Substitutions in a minibinder against a PemK-like protein

The target, a PemK-like protein from a Vulcanimicrobiota bacterium: MTPGSIVVVDWRDALPESGEPSKQRPAVVVGRGDLFHGDFGYLLVVPLTGDAAMCIAEASVEVPPTRENYCSKRCYALSWNVQSVPKRRVRATEARVTAAELKAIRDQIARLVER

The starting design, an 88-residue minibinder: SGKISFEEFDDFLYELALRAAEKFDDPELVQDVGAQLAVVAGAAKEKGDEVDLDIKERVEAIFDEFEATEGTEDEADAMFDKFDAVMN

Here is the predicted structure of the unmutated complex.
């Protein structure tokens, strides 16, 4: 699982009504491969959603459907909801976002934590 | 029974994702179904360059059952569990 990979995260044990992602939901891997590679037991991910109402200006990236991302309708990467997840919750896929989309997501995350 | 290439199976799975998008209006559900199918593709790729035709037929039957429902989140989760059983 490399940066730009789409994965499915098992959030079925999230607290009900917490505002956390719930169920088994797709996400984009955004953490640096050199930091999260190997024995480190976590990934840094951004949820994907089909729900445009979840978007925040300058903190979400539109992901148009492509053969490579397995989105059959427009999706949104929620950069504002970046989070660390244990690798044991994560299922790999063959799907990916584009390099430009990954860069846009990472740029948004950097601006969100920039002084 | 026969076999198909991974590329043929991958194309078939993407076609199912498109069918879900045509059948259901819920954008969250449609995204989830696409992601499930991408997991199935990843599992098949891990096993090799060819896929048993029986696997394709079982996956199609599971999807057809889901497509005939109202498409609730619970029904999609049940479908995902059935896909896991086929691929493992």
């Amino acid at each position: 699982m490399t940066p730009g990979s789409i994965v499915v995260v098992d959030w079925r044990d999230a607290l009900p009504e917490s505002g956390e992602p719930s169920k088994q939901r797709p996400a984009v891997v955004v953490g640096r491969g050199d930091l999260f590679h190997g024995d480190f037991g976590y990934l840094l991910v951004v949820p994907l959603t089909g729900d445009a109402a979840m978007c925040i200006a300058e903190a979400s990236v539109e992901v148009p459907p492509t053969r490579e991302n397995y989105c059959s309708k427009r999706c949104y990467a929620l950069s504002w909801n970046v989070q660390s997840v244990p690798k044991r919750r994560v299922r790999a896929t063959e799907a990916r976002v584009t390099a430009a989309e990954l860069k846009a997501i990472r740029d948004q995350i950097a601006r969100l934590v920039e002084r | 029974s026969g076999k198909i290439s991974f590329e043929e199976f991958d194309d078939f799975l993407y076609e199912l994702a498109l069918r879900a998008a045509e059948k259901f209006d819920d954008p969250e559900l449609v995204q989830d179904v696409g992601a499930q199918l991408a997991v199935v593709a990843g599992a098949a790729k891990e096993k090799g360059d060819e896929v048993d035709l029986d696997i394709k037929e079982r996956v199609e039957a599971i999807f057809d059952e889901f497509e005939a429902t109202e498409g609730t989140e619970d029904e999609a989760d049940a479908m995902f569990d059935k896909f896991d059983a086929v691929m493992n």

The target site includes the stretch from Thr66 to Cys75, a patch around Val8 and Lys23 to Pro26, Thr49 to Asp51, and the loop from Arg91 to Ala95. The binder meets it mainly with helices 1 and 2, with helix 4 at one edge. No experimental measurements are involved, so every structure and binding effect here is a computational prediction. All substitutions are in the binder, and each variant is compared with the working design, the best one so far.

1. Changing phenylalanine 80 to arginine leaves the ranking about the same. In helix 4, the ring lies against target Val8 and Gln24. Arginine keeps only Gln24 and brings a positive charge near target Arg91, while binder Asp32 loses its salt bridge to target Arg25. New packing by binder Asp10 and Gln31 may compensate. Phenylalanine stays.

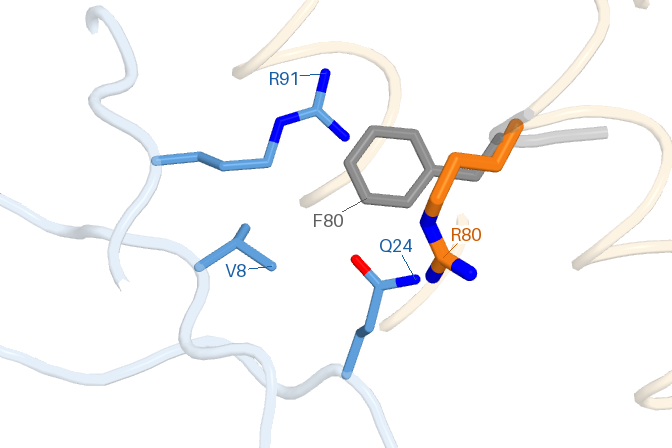
Phenylalanine 80 to arginine near target Val8, Gln24 and Arg91, with the old side chain gray, the new one orange and target residues blue. The close-ups each come from a single predicted structure, whose polar contacts are dashed; the discussion ignores those that don't recur across predictions.

2. With aspartate 10 to serine, the design ranks better. This helix 1 aspartate forms a salt bridge with target Arg67 and a hydrogen bond to Tyr70. Serine gives up the charge but hydrogen-bonds to both, so a small polar group seems sufficient, though the contacts do not clearly explain the gain. This becomes the working design.

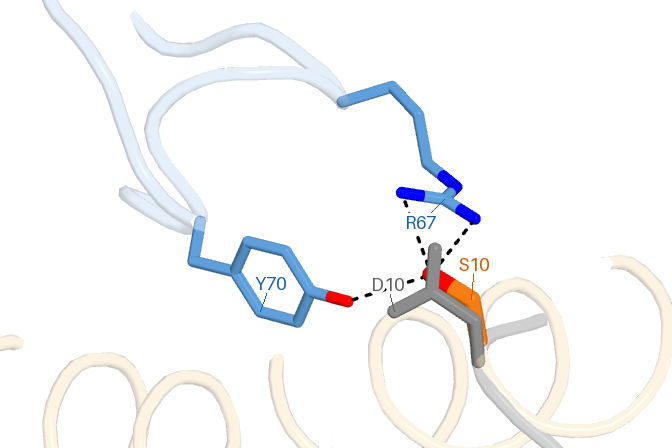
Aspartate 10 to serine beside target Arg67 and Tyr70.

3. Serine 10 to arginine scores below the working design. The hydrogen bonds to target Arg67 and Tyr70 disappear, and arginine only grazes Tyr70 and Glu94. A long, positive side chain is probably a poor neighbor for Arg67. Serine is kept.

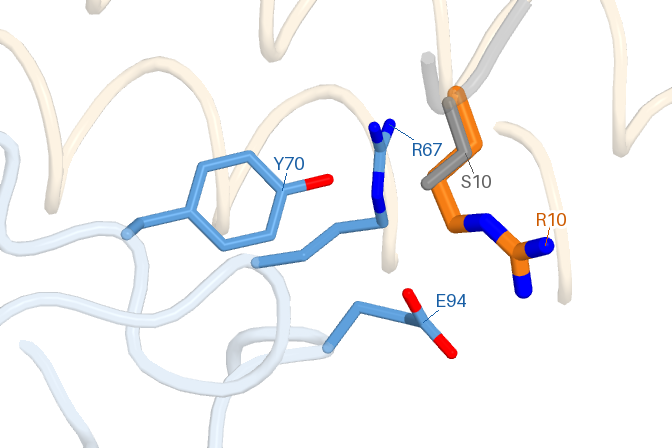
Serine 10 to arginine with target Arg67, Tyr70 and Glu94.

4. Aspartate 25 to proline makes no real difference to computed binding. Both residues, in the loop between helices 1 and 2, only brush target Lys73, so there is little contact to gain or lose. The substitution is set aside.

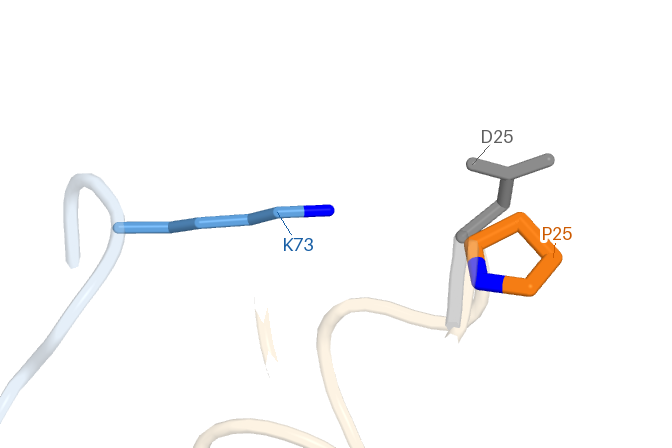
Aspartate 25 to proline near target Lys73.

5. This variant combines phenylalanine 6 to tyrosine, tyrosine 14 to phenylalanine, glutamate 28 to glutamine and glycine 34 to tryptophan, and it ranks far worse. Tryptophan in helix 2 reaches target Ile6, Pro26, Leu48 and Asn69 to Cys71, where glycine hardly touched Tyr70. However, position 14 loses target Thr66 and Tyr70, position 28 loses its salt bridge to Arg25, and position 6 slips off Glu94. Binder Ala17 and Ala38 also lose backbone hydrogen bonds. The large ring may wedge the surfaces apart, but blame cannot be assigned, and the set is dropped.

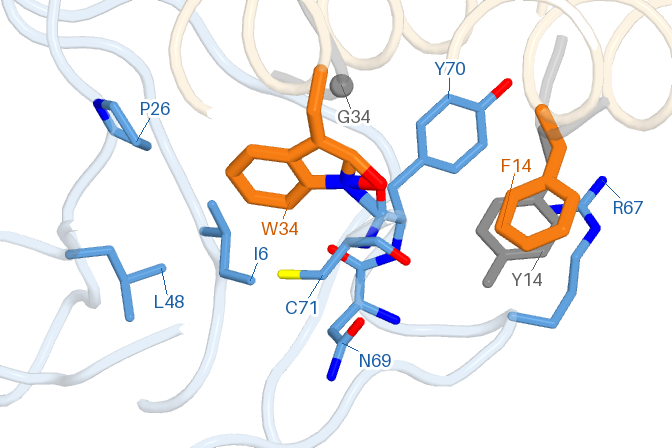
Glycine 34 to tryptophan and tyrosine 14 to phenylalanine with target Ile6, Pro26, Leu48, Arg67 and Asn69 to Cys71.

6. Glutamate 7 to lysine together with aspartate 77 to glutamate scores level with the working design. Position 7 loses only a faint contact with target Arg67. The longer Glu77 in helix 4 hydrogen-bonds to target Gln24, but binder Phe80 stops packing there, which may make it an even trade. Neither is kept.

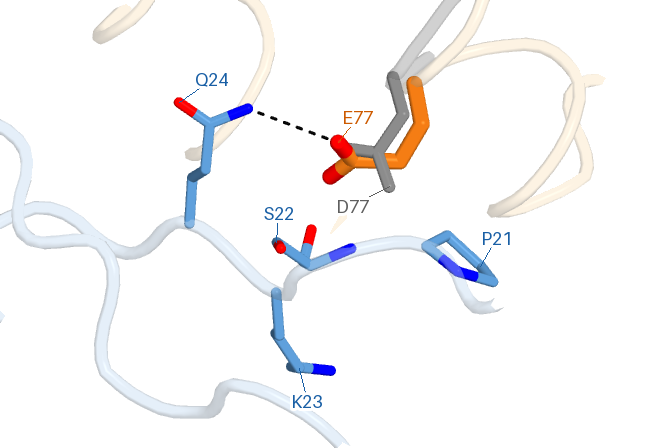
Aspartate 77 to glutamate beside target Pro21 to Gln24.

7. With leucine 18 to proline and phenylalanine 80 to valine, computed binding goes down sharply. Position 18 largely loses its packing on target Ser72, and neighboring binder Ala17 loses its backbone hydrogen bond to that serine. Valine falls short of the Val8, Gln24 and Arg91 surface that phenylalanine covers on the target. Since arginine was tolerated at 80, proline distorting helix 1 is a likely, though unproven, cause. Both are rejected.

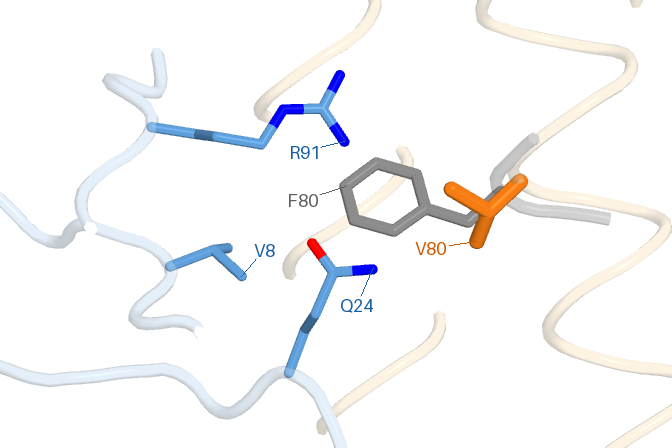
Phenylalanine 80 to valine with target Val8, Gln24 and Arg91.

8. Phenylalanine 6 to lysine, valine 39 to threonine, glycine 42 to histidine and lysine 45 to tyrosine together leave the ranking essentially unchanged. Histidine in helix 2 lies along target Ala92 to Glu94 and hydrogen-bonds to Glu94, which glycine only skimmed. Against that, position 6 loses target Glu94 and position 39 loses Arg91, while Tyr45 still rests on Glu94. Gains and losses may cancel, and nothing is carried forward.

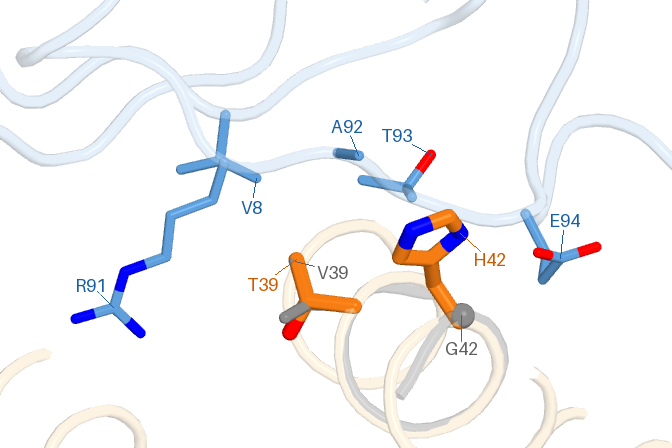
Valine 39 to threonine and glycine 42 to histidine with target Val8 and Arg91 to Glu94.

9. The modelled interface improves with aspartate 25 to proline plus glycine 42 to alanine. Proline again only brushes target Lys73, while the new alanine methyl packs on target Thr93, a contact that binder Val39 gives up. Proline alone was neutral on this same background, so alanine is the likely contributor, perhaps filling a small gap while steadying helix 2. Both enter the working design.

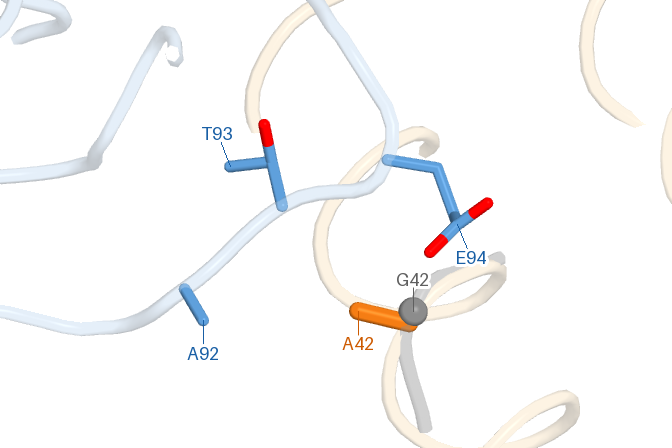
Glycine 42 to alanine beside target Ala92, Thr93 and Glu94.

10. Aspartate 11 to methionine, tyrosine 14 to aspartate, glycine 34 to isoleucine and alanine 41 to tyrosine score far below the working design. The complex cannot be placed reliably, so the new contacts are unknown. The set removes the salt bridge to target Arg67 and the ring covering Thr66, Arg67 and Tyr70, and adds bulk near Tyr70 and Glu94. Any of these could matter, and all are discarded.

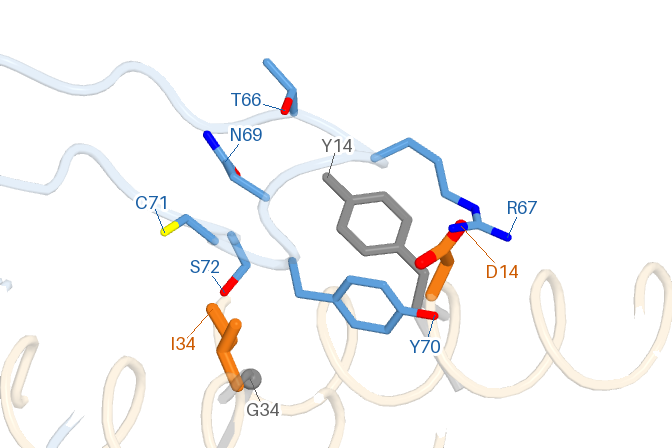
Tyrosine 14 to aspartate and glycine 34 to isoleucine, laid onto the earlier design's pose, with target Thr66, Arg67 and Asn69 to Ser72.

11. The design ranks worse with glutamate 7 to isoleucine, aspartate 11 to glutamate, leucine 13 to valine and alanine 35 to tyrosine. Positions 7 and 13 have little contact either way. Glu11 keeps the charge but not the salt bridge to target Arg67. Tyr35 extends beyond target Pro26 to Ile6, Asn69, Tyr70 and Ala95, while binder Ser10 and Tyr14 lose hydrogen bonds, suggesting that the added bulk may displace helix 1. The working design stands.

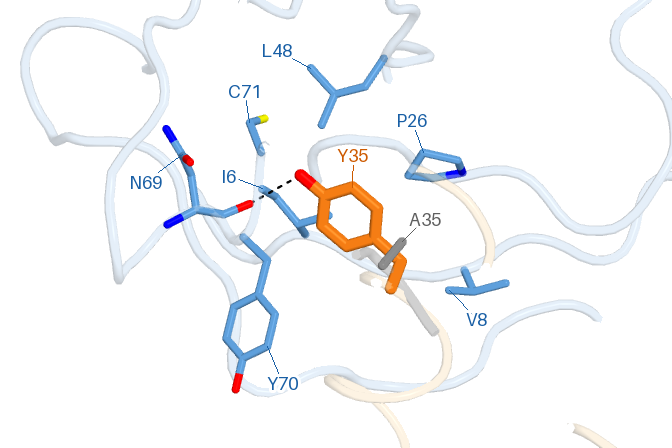
Alanine 35 to tyrosine among target Ile6, Val8, Pro26, Leu48 and Asn69 to Cys71.

12. Serine 10 to aspartate with glutamine 31 to asparagine leaves computed binding about where it was. Aspartate restores the salt bridge to target Arg67. The shorter Asn31 in helix 2 keeps target Cys75 and trades Pro26 packing for a hydrogen bond to the Leu48 backbone. Because serine earlier outranked aspartate, asparagine might be offsetting a loss, but this variant does not separate them. Neither is adopted.

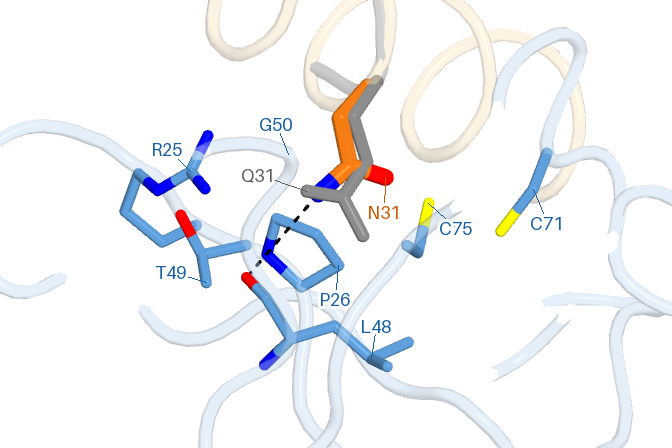
Glutamine 31 to asparagine with target Arg25, Pro26, Leu48 to Gly50, Cys71 and Cys75.

13. The modelled interface deteriorates greatly with leucine 18 to tyrosine, alanine 21 to leucine, aspartate 32 to asparagine and alanine 35 to glycine. Tyr18 largely loses target Ser72, though Leu21 keeps Ser72 and Lys73. Asn32 exchanges salt bridges to target Lys23 and Arg25 for a hydrogen bond to the Gln24 backbone, and Gly35 lacks the methyl that met Pro26. Binder Tyr14 also loses contacts, so the damage looks widespread. The set is dropped.

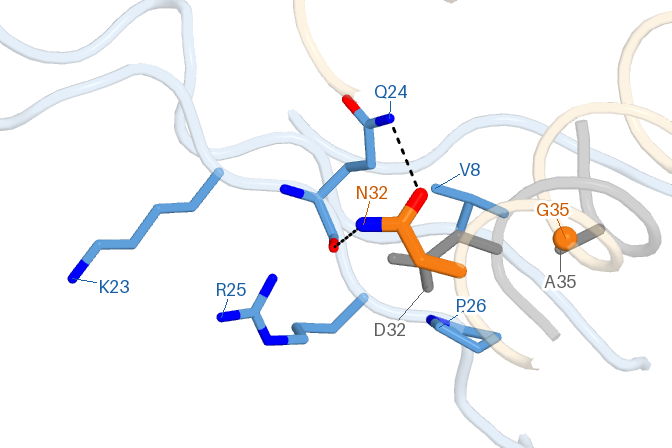
Aspartate 32 to asparagine and alanine 35 to glycine with target Val8 and Lys23 to Pro26.

14. With aspartate 11 to valine and alanine 21 to arginine, computed binding goes down. Valine cannot form the salt bridge to target Arg67. Arg21, late in helix 1, still packs on target Ser72 and Lys73 and adds a hydrogen bond to the Ser72 backbone, but binder Phe24 loses its backbone bond to Lys73. The missing charge pair or the extra positive charge near Lys73 could be responsible. Neither is retained.

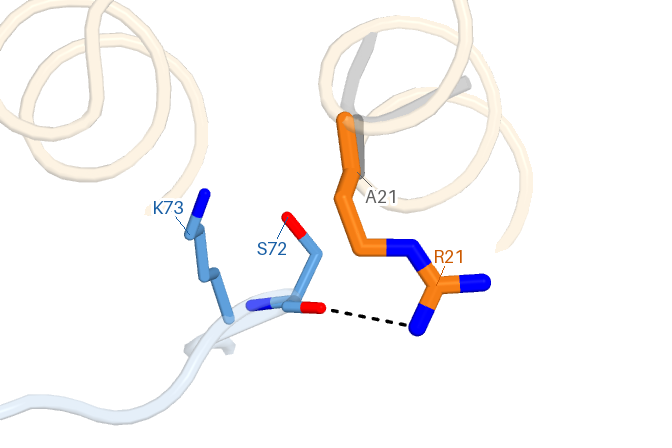
Alanine 21 to arginine beside target Ser72 and Lys73.

15. Aspartate 32 to serine ranks about the same. The salt bridges from this helix 2 position to target Lys23 and Arg25 vanish, and serine only skims Gln24. These pairs apparently add little, perhaps because water competes for them, which also makes their loss an unlikely sole cause of the drop in variant 13. Aspartate stays.

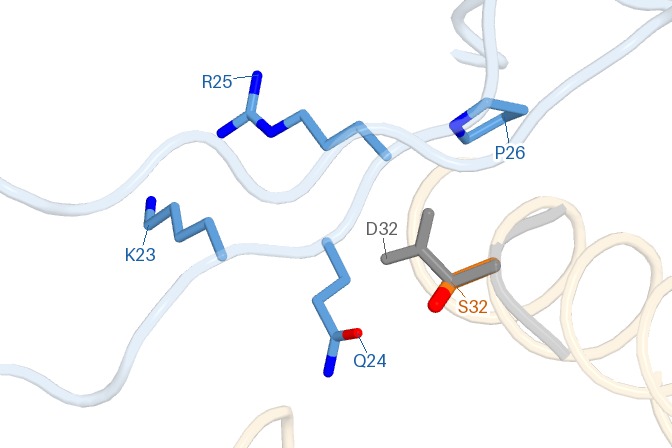
Aspartate 32 to serine with target Lys23 to Pro26.

16. Alanine 21 to glycine, proline 27 to alanine, glutamine 31 to asparagine and phenylalanine 83 to leucine together score above the working design. Gly21 mostly releases target Ser72 and Lys73, while Ala27 keeps Gly50 and adds Lys73. Asn31 leaves target Pro26 and Cys75 to pack on Cys71 and hydrogen-bond to the backbone of Ser72 and Lys73. Position 83 has no lasting target contact either way. Smaller side chains may let this loop settle against helix 2, though no single substitution can be credited. All four are carried forward.

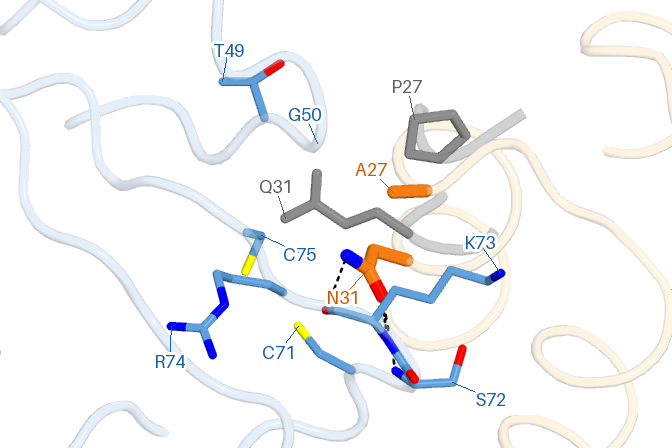
Glutamine 31 to asparagine and proline 27 to alanine with target Thr49, Gly50 and Cys71 to Cys75.

17. Lysine 23 to arginine plus lysine 45 to arginine has no clear effect on the ranking. Binder position 23 stays clear of the target, and Arg45 in helix 2 reproduces lysine's packing and salt bridge with target Glu94. The chemistry is much the same, and the lysines remain.

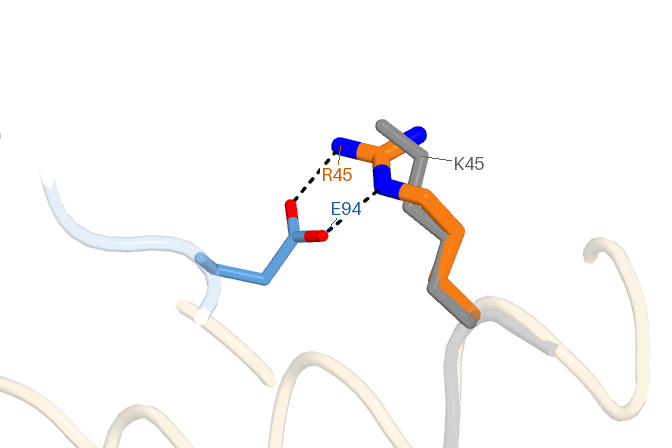
Lysine 45 to arginine beside target Glu94.

18. Alanine 38 to valine with alanine 41 to valine ranks far worse. Both helix 2 residues gain neighbors, target Ala95 for Val38 and Tyr70 for Val41. Yet the backbone-to-backbone hydrogen bond from position 38 to target Glu94 is lost, as are binder Asn31's bonds to the Ser72 and Lys73 backbone. Branched side chains probably hold the helix too far out. Both alanines are kept.

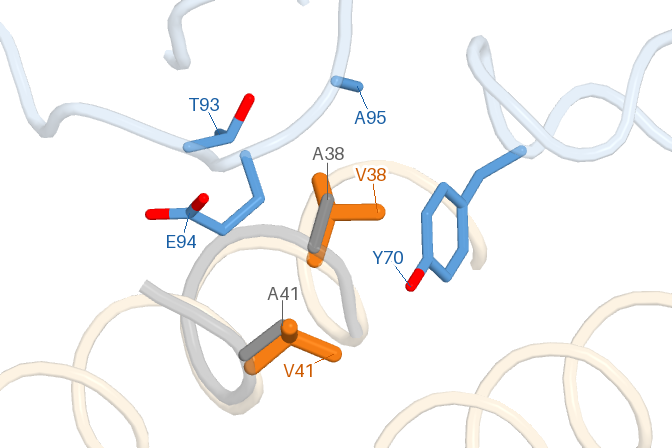
Alanine 38 to valine and alanine 41 to valine with target Tyr70 and Thr93 to Ala95.

19. Computed binding goes down steeply with alanine 38 to phenylalanine and phenylalanine 80 to leucine. Leu80 retains the packing on target Gln24. Phe38 adds target Asn69 and Ala95, but the backbone bond to Glu94 again disappears, and binder Phe6 and Tyr14 lose packing. With position 80 having tolerated arginine, crowding at 38 is the likelier cause. The variant is rejected.

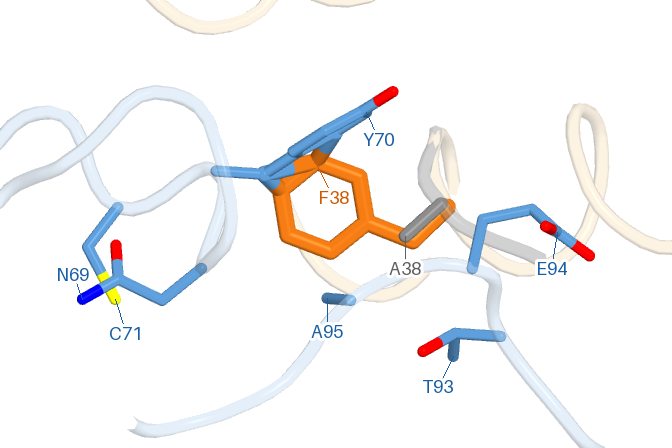
Alanine 38 to phenylalanine among target Asn69 to Cys71 and Thr93 to Ala95.

The best design overall is variant 16, which ranks far better than the start and has a confidently predicted interface. It carries Ser10, Gly21, Pro25, Ala27, Asn31, Ala42 and Leu83.

Its sequence: SGKISFEEFSDFLYELALRAGEKFPDAELVNDVGAQLAVVAAAAKEKGDEVDLDIKERVEAIFDEFEATEGTEDEADAMFDKLDAVMN

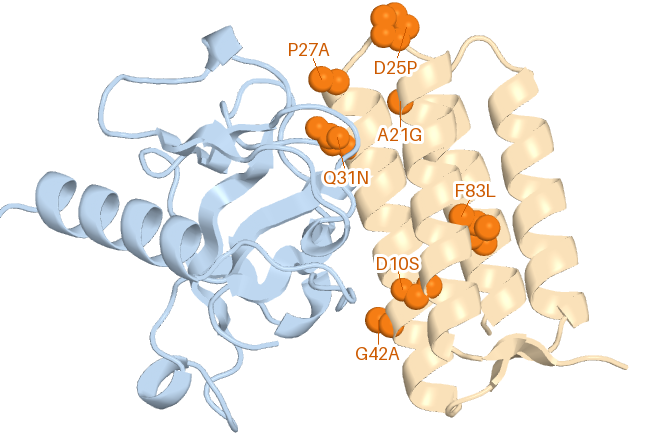
The final complex, with the target pale blue, the binder pale orange and side chains that differ from the start as orange spheres.

Against this target, the predictions favor a close-fitting helix 2 with small side chains: Gly34, Ala35 against target Pro26, Ala38 with its backbone bonded to target Glu94, and Ala41 and Ala42 along target Thr93 and Glu94. Every variant enlarging 34, 35, 38 or 41 ranks worse, even where contacts are added, although each includes other substitutions.

On helix 1, they favor a small polar Ser10 and an acidic Asp11 at target Arg67, with aromatic Tyr14 across target Thr66, Arg67 and Tyr70. The target's Cys71 to Lys73 loop appears to suit the combination of small residues at 21 and 27 with a short amide at 31. The best design also keeps Glu28 paired with target Arg25, whereas the charge at 32 seems dispensable and position 80 fairly tolerant. The changes to avoid, on these predictions, are arginine at 10, loss of Asp11, proline within helix 1 and, above all, bulk on the closely packed face of helix 2.